Scientist: The target is a DUF2513 domain-containing protein from Bacilli: MITIGESFELFLETLKHSNPNVLTLSDELIEYYLLEGFAIEAPAYLSKFTLDRLSNEGIIDKEILGESKRLQSVYFLIDQMKVWDSPSIKKSSEWKEVFSLSDKICELVHKKWTDEEIEYLKTL

The starting nanobody is: QVQLQESGGGLVQPGGSLRLSCAASGSTSSIRTMGWYRQPPGKQREWVATIAKKGKTAYADSVKGRFAISRDNAKNTVYLQMNDLKPEDTAVYYCNAKGRRGKSWGQGTQVTVSS

This is the structural model for those sequences.
Amino acid sequence: MITIGESFELFLETLKHSNPNVLTLSDELIEYYLLEGFAIEAPAYLSKFTLDRLSNEGIIDKEILGESKRLQSVYFLIDQMKVWDSPSIKKSSEWKEVFSLSDKICELVHKKWTDEEIEYLKTL
Amino acid sequence: QVQLQESGGGLVQPGGSLRLSCAASGSTSSIRTMGWYRQPPGKQREWVATIAKKGKTAYADSVKGRFAISRDNAKNTVYLQMNDLKPEDTAVYYCNAKGRRGKSWGQGTQVTVSS
Repeated sequence: MITIGESFELFLETLKHSNPNVLTLSDELIEYYLLEGFAIEAPAYLSKFTLDRLSNEGIIDKEILGESKRLQSVYFLIDQMKVWDSPSIKKSSEWKEVFSLSDKICELVHKKWTDEEIEYLKTL
Repeated sequence: QVQLQESGGGLVQPGGSLRLSCAASGSTSSIRTMGWYRQPPGKQREWVATIAKKGKTAYADSVKGRFAISRDNAKNTVYLQMNDLKPEDTAVYYCNAKGRRGKSWGQGTQVTVSS
């Protein structure tokens, strides 16, 4: 079983790979970060187990937990759809929601924790 | 269009091991990730493990440390080494491949863990 700090680090990495800044990259890099990053990471690191663990330890608060559960739900919806090509990623309302949720969750985490505190939490 | 064929399932005792294989054919250049799902008796299909083209892996918590996914890109084949098998690992195991055009699925291979 990975540590609580490793769970938090992987949670943050998942959000990084679904950051709206990914859309500024080439189509190849967009595909890499979403198909080989976020799509692999979301079922593992946004799972109920991971989110409950982070919440129970106080690392994420109720608002972060709620937004993260919504992101997981949108991921499973998109996973069933044929919207993984670059035009769809750039235009679909479901992908817009992924990027918006990821950005908001990152913002909420940085309101709760300083960069220094985040690095310490990853060591636990 | 990608076609997937699983093999390697069977009956094994608790604590035993099995290795599943899944060979991809057809439009394989579009494949970015390959993975395994399973459907236990009377339950919904659940994710098991995924591997990216460049080797990044992720595992469900229930199998981490016991299962290992690997990939041979030259053969377009993904493997699942299953060690320390438990009765709760009994399921039909499905291979999948995912790329920009969505997912493709195999027909499944039965794994039964019973004494």

Colleague: All structures and outcomes here come from computational prediction and scoring, with no experimental confirmation.

Scientist: Numbering sequentially along each chain, the first step is K54R, in the binder's CDR2. What happens?

Colleague: It ranks better and becomes the template, the design that further edits build on. Lys54 rests against the target's Tyr32. Arginine keeps that contact and adds a hydrogen bond to the same tyrosine, which plausibly explains the gain.

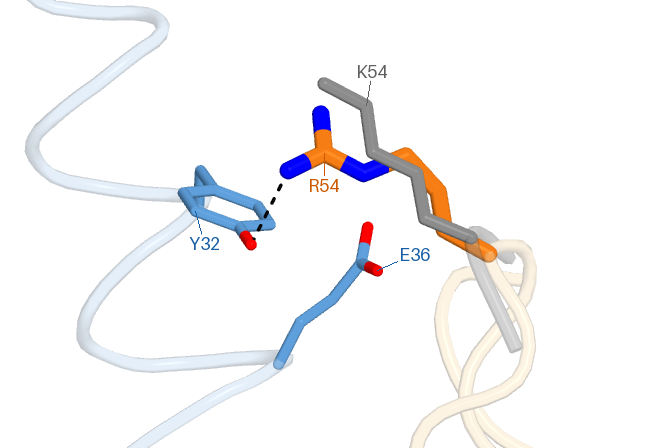
K54R near target Tyr32 and Glu36, with the old side chain gray, the new one orange and target residues blue. Dashes in these pictures mark polar contacts in a single prediction; only those that persist from model to model count as bonds in the text.

Scientist: What about G99I, in CDR3?

Colleague: It is far inferior by the score, so Gly99 stays. Glycine grazes the target's Leu35 and Trp84, and isoleucine only Trp84. Elsewhere, binder Arg32 stops packing against target Glu36, Arg54 loses its bond to Tyr32, and Lys98 leaves Leu35. The branched side chain may disturb how the loop sits.

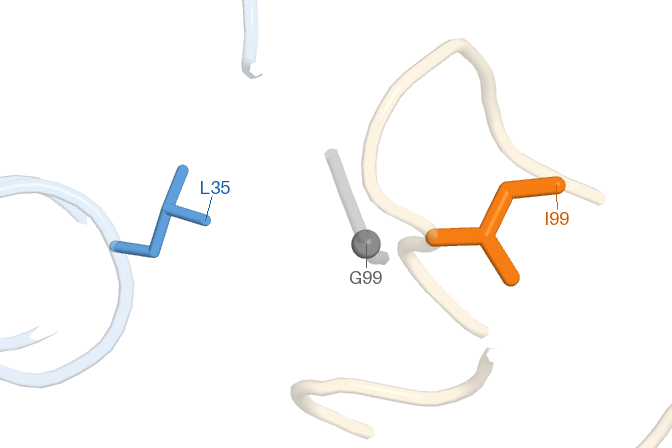
G99I beside target Leu35.

Scientist: And K98L, next door?

Colleague: That is expected to enhance affinity, and it joins the template. Lys98 lies against the target's Leu35 and Trp84 and forms a salt bridge with Asp79. Leucine keeps only the nonpolar contacts, and binder Arg100 also loses its salt bridge to target Glu31. This hydrophobic patch seems to prefer leucine to a charged chain that is costly to bury.

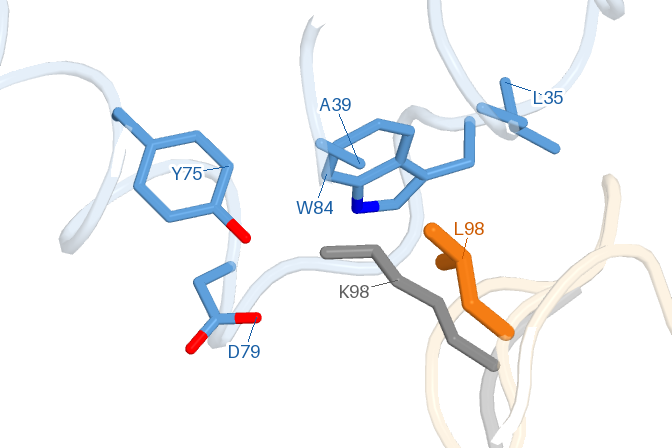
K98L among target Leu35, Ala39, Tyr75, Asp79 and Trp84.

Scientist: How does A52Y, in CDR2, fare?

Colleague: It ranks far worse and is dropped. Ala52 sits against the target's Glu36, whereas the tyrosine variant cannot be placed reliably, so its contacts are unknown. There may be no room for a ring where a methyl group fits.

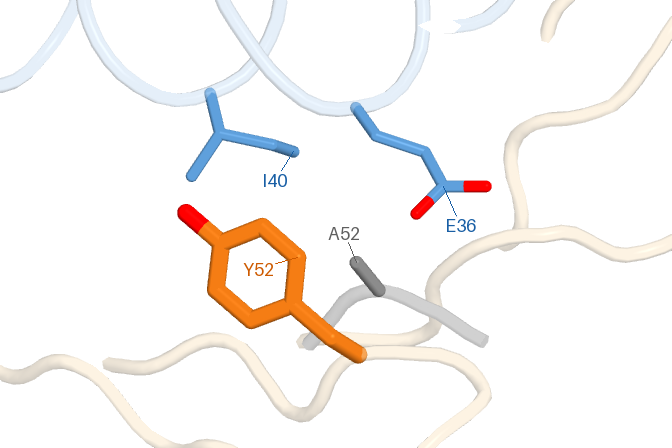
A52Y with target Glu36 and Ile40.

Scientist: What does K103R do in CDR3?

Colleague: It ranks about the same, so the template keeps lysine. Both residues contact the target's Asp79 and pair with its charge. Arginine adds a hydrogen bond to target Tyr75 and a backbone hydrogen bond with Lys82, while binder Asp61 gains a bond to target Ser47. These additions bring no evident benefit.

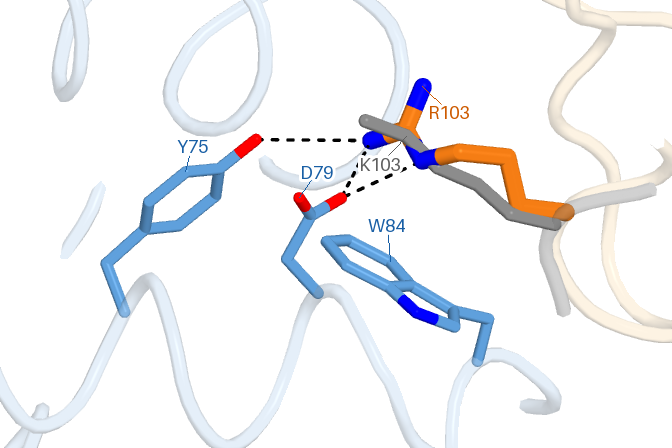
K103R near target Tyr75, Asp79 and Trp84.

Scientist: Next comes T33S/K53G/L98F/R100I, spanning all three CDRs.

Colleague: The set is predicted to weaken binding and is not kept. Thr33 packs against the target's Glu36 and Ile40, but serine only brushes Ile40. Position 53 stays marginal. Phe98 adds target Ala39, and Ile100 contacts target Trp84 and Asp85 without Arg100's backbone bond to Asp85. Binder Arg32 and Tyr37 also lose polar links to target Glu28 and Asp79, respectively. No single edit can be blamed.

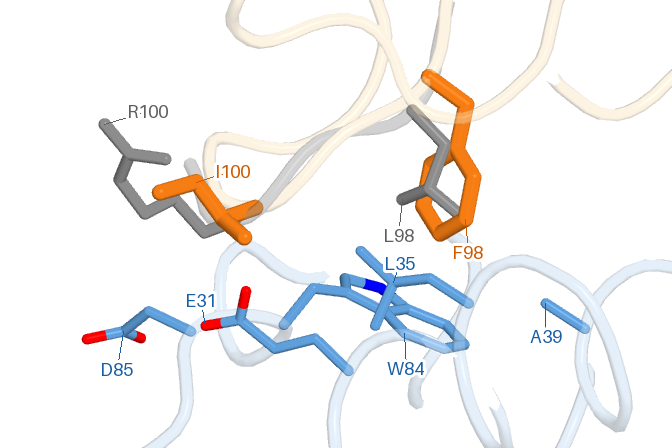
R100I and L98F with target Glu31, Leu35, Ala39, Trp84 and Asp85.

Scientist: And G99Y, in CDR3?

Colleague: That is expected to reduce affinity sharply, and glycine remains. Tyrosine skims the target's Leu35 and Trp84 just as glycine does, and binder Arg100 regains its salt bridge with target Glu31. The contacts do not explain the loss.

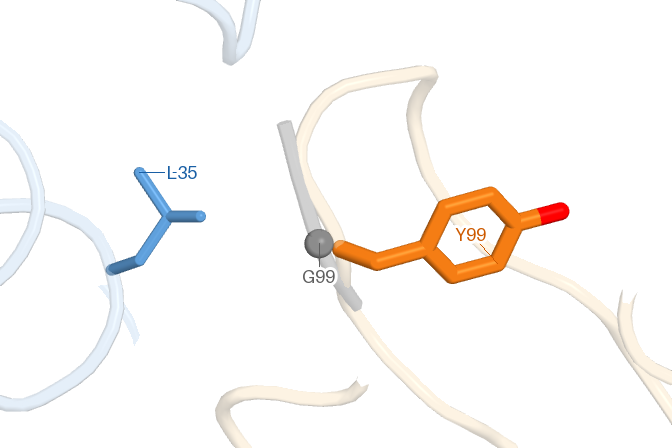
G99Y beside target Leu35.

Scientist: What comes of T33S/Y59L/L98A/R101G, again across the CDRs?

Colleague: It is inferior by the score, so the template stands. Ser33 has only glancing contacts, and Ala98 no longer reaches the target's Leu35 and Trp84. Positions 59 and 101 lose faint contacts with target Ala44 and Lys82. Binder Arg100 pairs with target Glu31, but the lost packing probably outweighs that, though the edits cannot be separated.

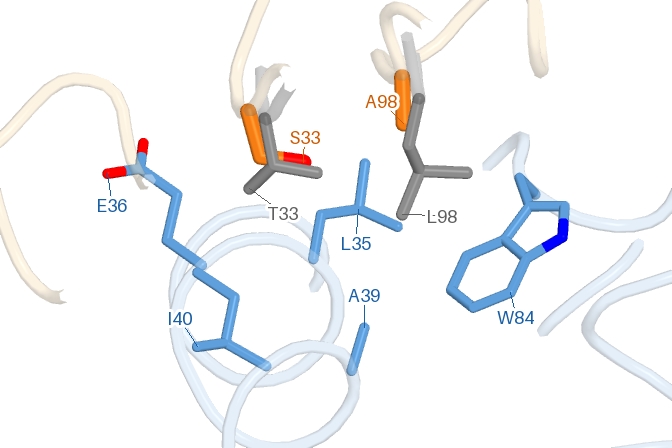
T33S and L98A with target Leu35, Glu36, Ala39, Ile40 and Trp84.

Scientist: What does L98F do alone?

Colleague: It ranks far worse, and leucine stays. Phenylalanine keeps the target's Leu35 and Trp84 and reaches Ala39, and binder Arg100 again pairs with target Glu31. Nothing there explains the drop, although a rigid ring may fit the patch poorly. The earlier combination containing Phe98 suffers less, so its cost appears to depend on context.

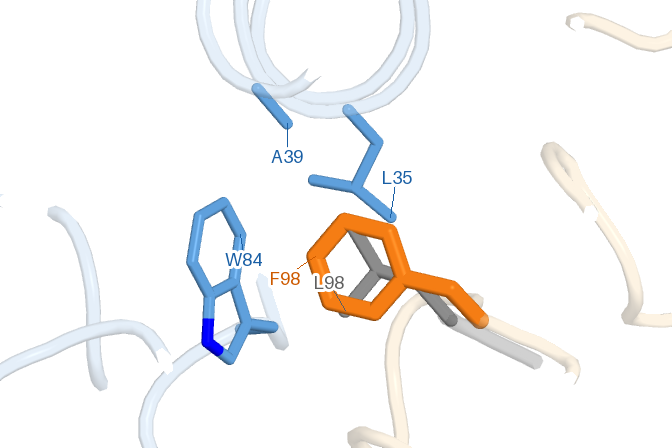
L98F among target Leu35, Ala39 and Trp84.

Scientist: How about K103Y, further along CDR3?

Colleague: Binding is predicted to weaken, so it is set aside. Tyrosine lies against the target's Asp79 and Trp84, bonds to Tyr75 and makes a backbone bond with Lys82, but it cannot form lysine's salt bridge to Asp79. Since arginine is tolerated here, the missing positive charge is a likely cause, though contacts also shift at binder Thr33 and Arg100.

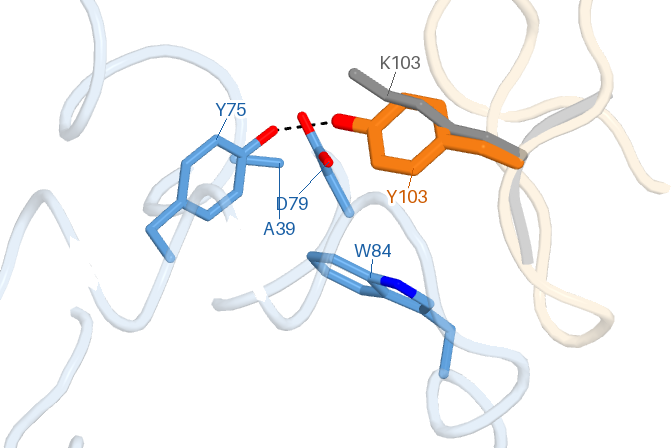
K103Y with target Ala39, Tyr75, Asp79 and Trp84.

Scientist: And T50L, in CDR2?

Colleague: It is level by the score, and Thr50 is retained. Either side chain rests on the target's Ile40, so extra nonpolar bulk seems to add little. Meanwhile, binder Thr33 trades its packing on target Glu36 for a hydrogen bond to the Leu35 backbone.

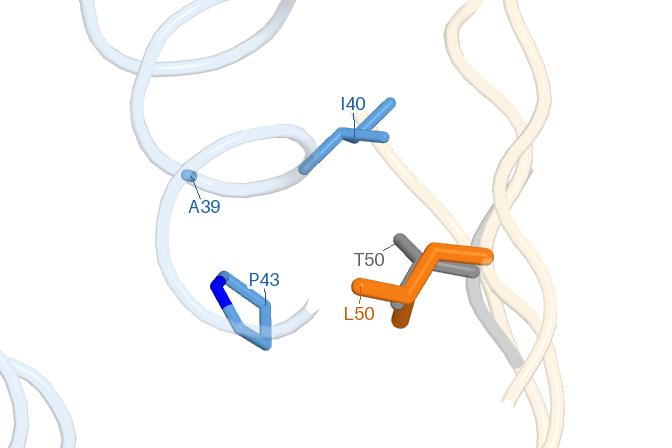
T50L near target Ala39, Ile40 and Pro43.

Scientist: Back in CDR3, what does L98T give?

Colleague: A large reduction in affinity is expected, so Leu98 stays. Threonine still meets the target's Trp84 but loses Leu35. Being shorter and partly polar, it probably covers the hydrophobic patch less well.

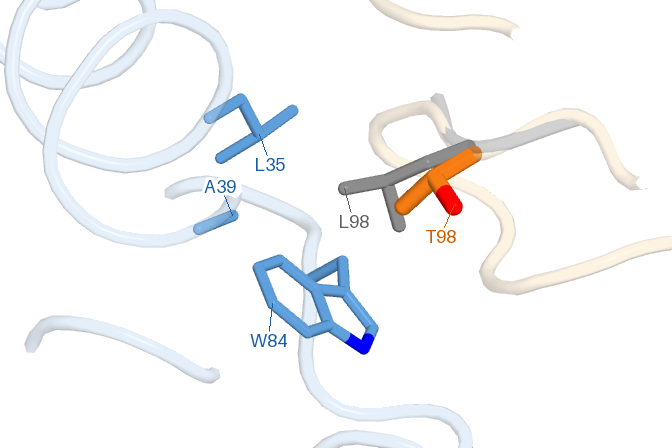
L98T among target Leu35, Ala39 and Trp84.

Scientist: Suppose CDR3 takes G99I/R100V/R101Y/K103Y together.

Colleague: That ranks far worse and is discarded. No dependable binding pose emerges, so the fate of Arg100's contact with target Asp85, or Lys103's with Asp79, is unknown. G99I and K103Y are each unfavorable alone and may contribute.

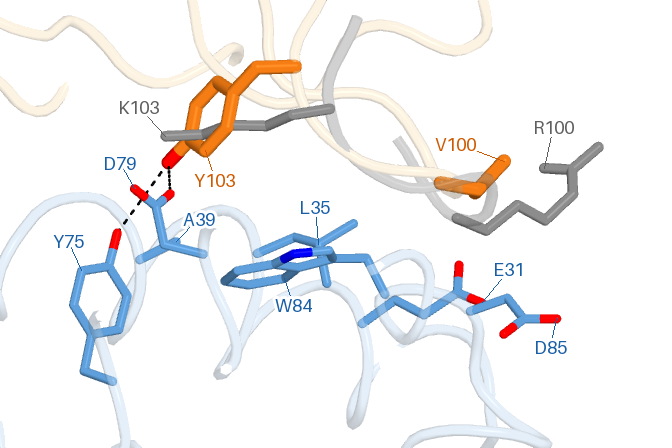
R100V and K103Y with target Glu31, Leu35, Ala39, Tyr75, Asp79, Trp84 and Asp85.

Scientist: What about A52M, in CDR2?

Colleague: It is far inferior by the score, leaving alanine in place. As with tyrosine, the binder's placement becomes uncertain. Methionine is flexible, so the result suggests that size itself is the difficulty where Ala52 meets the target's Glu36.

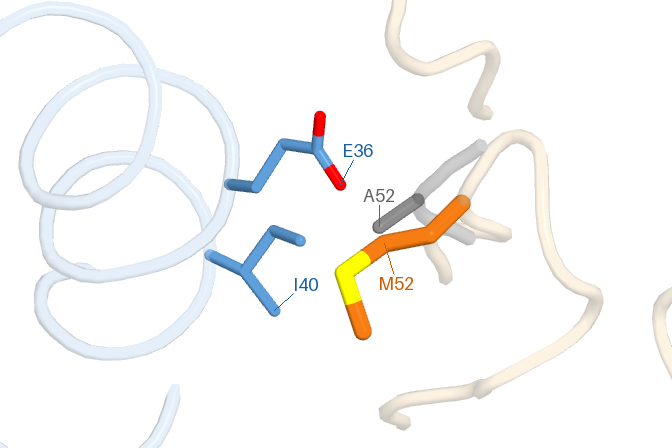
A52M with target Glu36 and Ile40.

Scientist: And I51Y/A58L/L98V/R100N, across CDR2 and CDR3?

Colleague: It is predicted to weaken binding greatly, and the template is unchanged. Ile51 and Ala58 lightly touch the target around Ile40, while Leu98 and Arg100 engage its Leu35, Trp84 and Asp85. The variant has no trustworthy pose. Replacing Leu98 is a reasonable suspect, but this step does not isolate it.

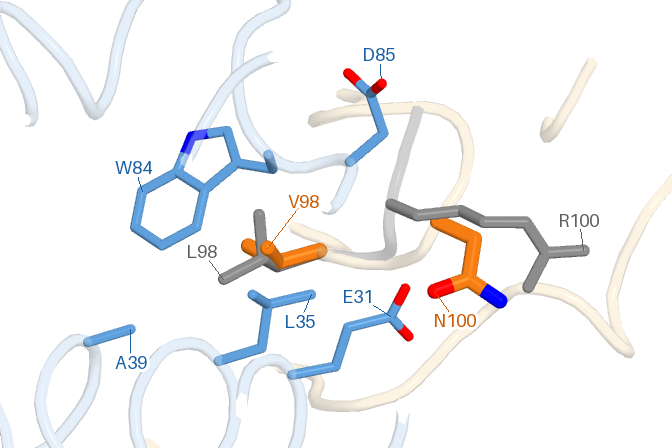
R100N and L98V, laid onto the earlier design's pose, with target Glu31, Leu35, Ala39, Trp84 and Asp85.

Scientist: How does A52N compare with the template?

Colleague: It ranks worse and is not adopted. Asparagine keeps alanine's contact with the target's Glu36 and bonds to its backbone. Binder Lys53 gains packing there, and Thr33 bonds to the target's Leu35 backbone. However, Thr33 stops packing on target Glu36 and Ile40, as does Lys56 on Glu41. Even modest extra bulk seems to displace the neighbors.

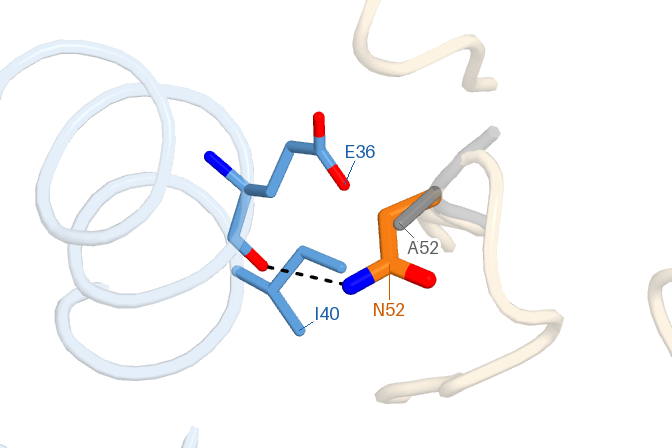
A52N beside target Glu36 and Ile40.

Scientist: What happens with T33N, in CDR1?

Colleague: It is superior by the score and enters the template. Asparagine gives up threonine's packing on the target's Glu36, keeps Ile40 and hydrogen bonds to the Leu35 backbone. Binder Arg54 also gains a backbone bond with target Glu36. The amide may have a suitable reach to bond with the main chain while staying against Ile40.

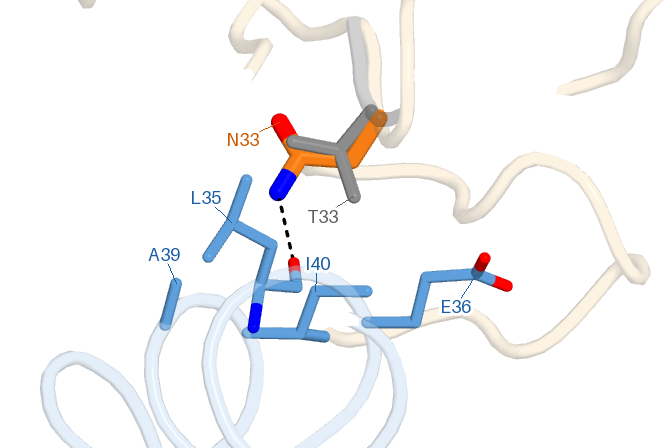
T33N among target Leu35, Glu36, Ala39 and Ile40.

Scientist: And R54S/T57I/R101S/K103R, in CDR2 and CDR3?

Colleague: Together they are predicted to strengthen binding, and all are carried forward. In this template, Arg54 forms salt bridges with the target's Glu28 and Glu36 and leans on Tyr32. Serine loses those but keeps the backbone bond with Glu36 and adds a hydrogen bond to that residue. Arg103 holds target Asp79 and adds a bond to Tyr75. Positions 57 and 101 remain peripheral, and binder Ala58 loses packing on target Ile40. The new bonds may help, but K103R alone makes no difference earlier, and no edit can take the credit.

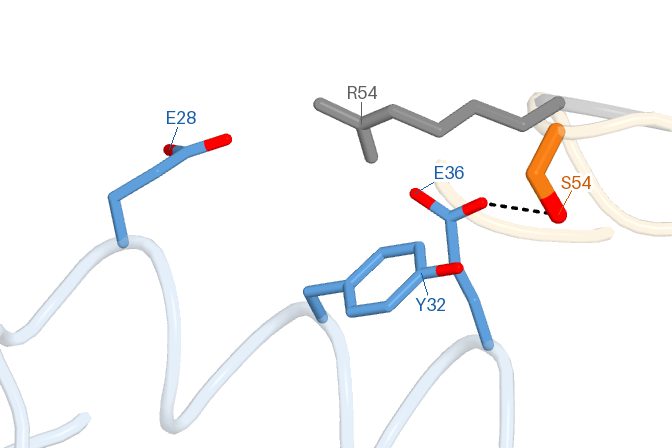
R54S near target Glu28, Tyr32 and Glu36.

Scientist: What does G99K do in CDR3?

Colleague: Predicted affinity is about unchanged, so glycine stays. Lysine likewise only grazes the target's Leu35 and Trp84, and binder Asn33 loses its packing on target Ile40. Glycine is therefore not essential here. A flexible chain may fit where isoleucine and tyrosine do not, or this template may be more tolerant.

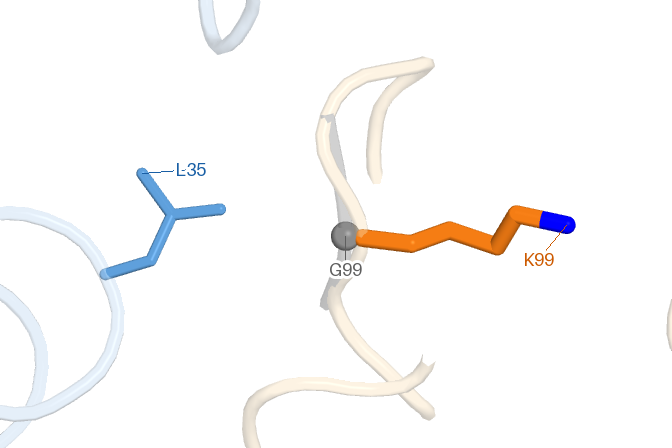
G99K beside target Leu35.

Scientist: Which design ranks best overall?

Colleague: The one carrying T33N/K54S/T57I/K98L/R101S/K103R relative to the start. It ranks far better than the starting nanobody, and its interface is confidently predicted: QVQLQESGGGLVQPGGSLRLSCAASGSTSSIRNMGWYRQPPGKQREWVATIAKSGKIAYADSVKGRFAISRDNAKNTVYLQMNDLKPEDTAVYYCNALGRSGRSWGQGTQVTVSS

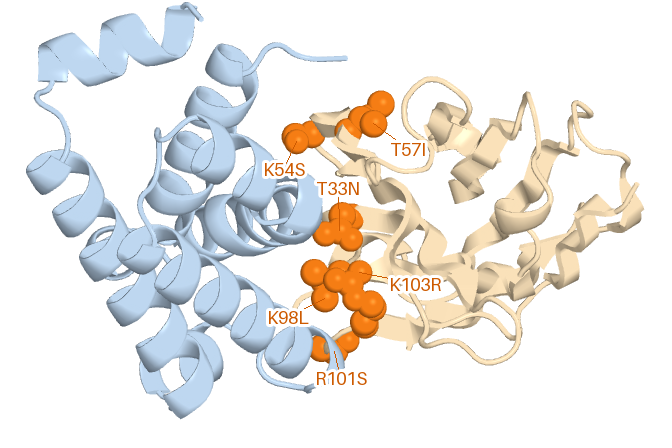
The whole final complex, with the target pale blue, the binder pale orange and side chains that differ from the start as orange spheres.

Scientist: So what does this target want from a binder?

Colleague: The predictions favor well-fitted nonpolar contacts, with positive charges facing the target's acidic residues. Leucine is the best residue tried at binder position 98, against target Leu35 and Trp84. Binder Trp47 covers target Pro43 and Ala44, and either threonine or leucine at position 50 suits target Ile40.

For charge, binder Arg32 pairs with target Glu28, Glu31 and Glu36, Lys56 with Glu41, and Arg100 with Glu31 while bonding to the Asp85 backbone, although no step isolates these residues. Position 103 favors lysine or arginine opposite target Asp79. For hydrogen bonds, binder Asn33 suits the target's Leu35 backbone, and Ser54 meets Glu36, while framework Tyr37 and Asp61 reach target Asp79 and Ser47.

The predictions also favor keeping binder position 52 as small as alanine. They argue against phenylalanine or threonine at 98, isoleucine or tyrosine at 99, and trading the charge at 103 for tyrosine, even when such edits add contacts.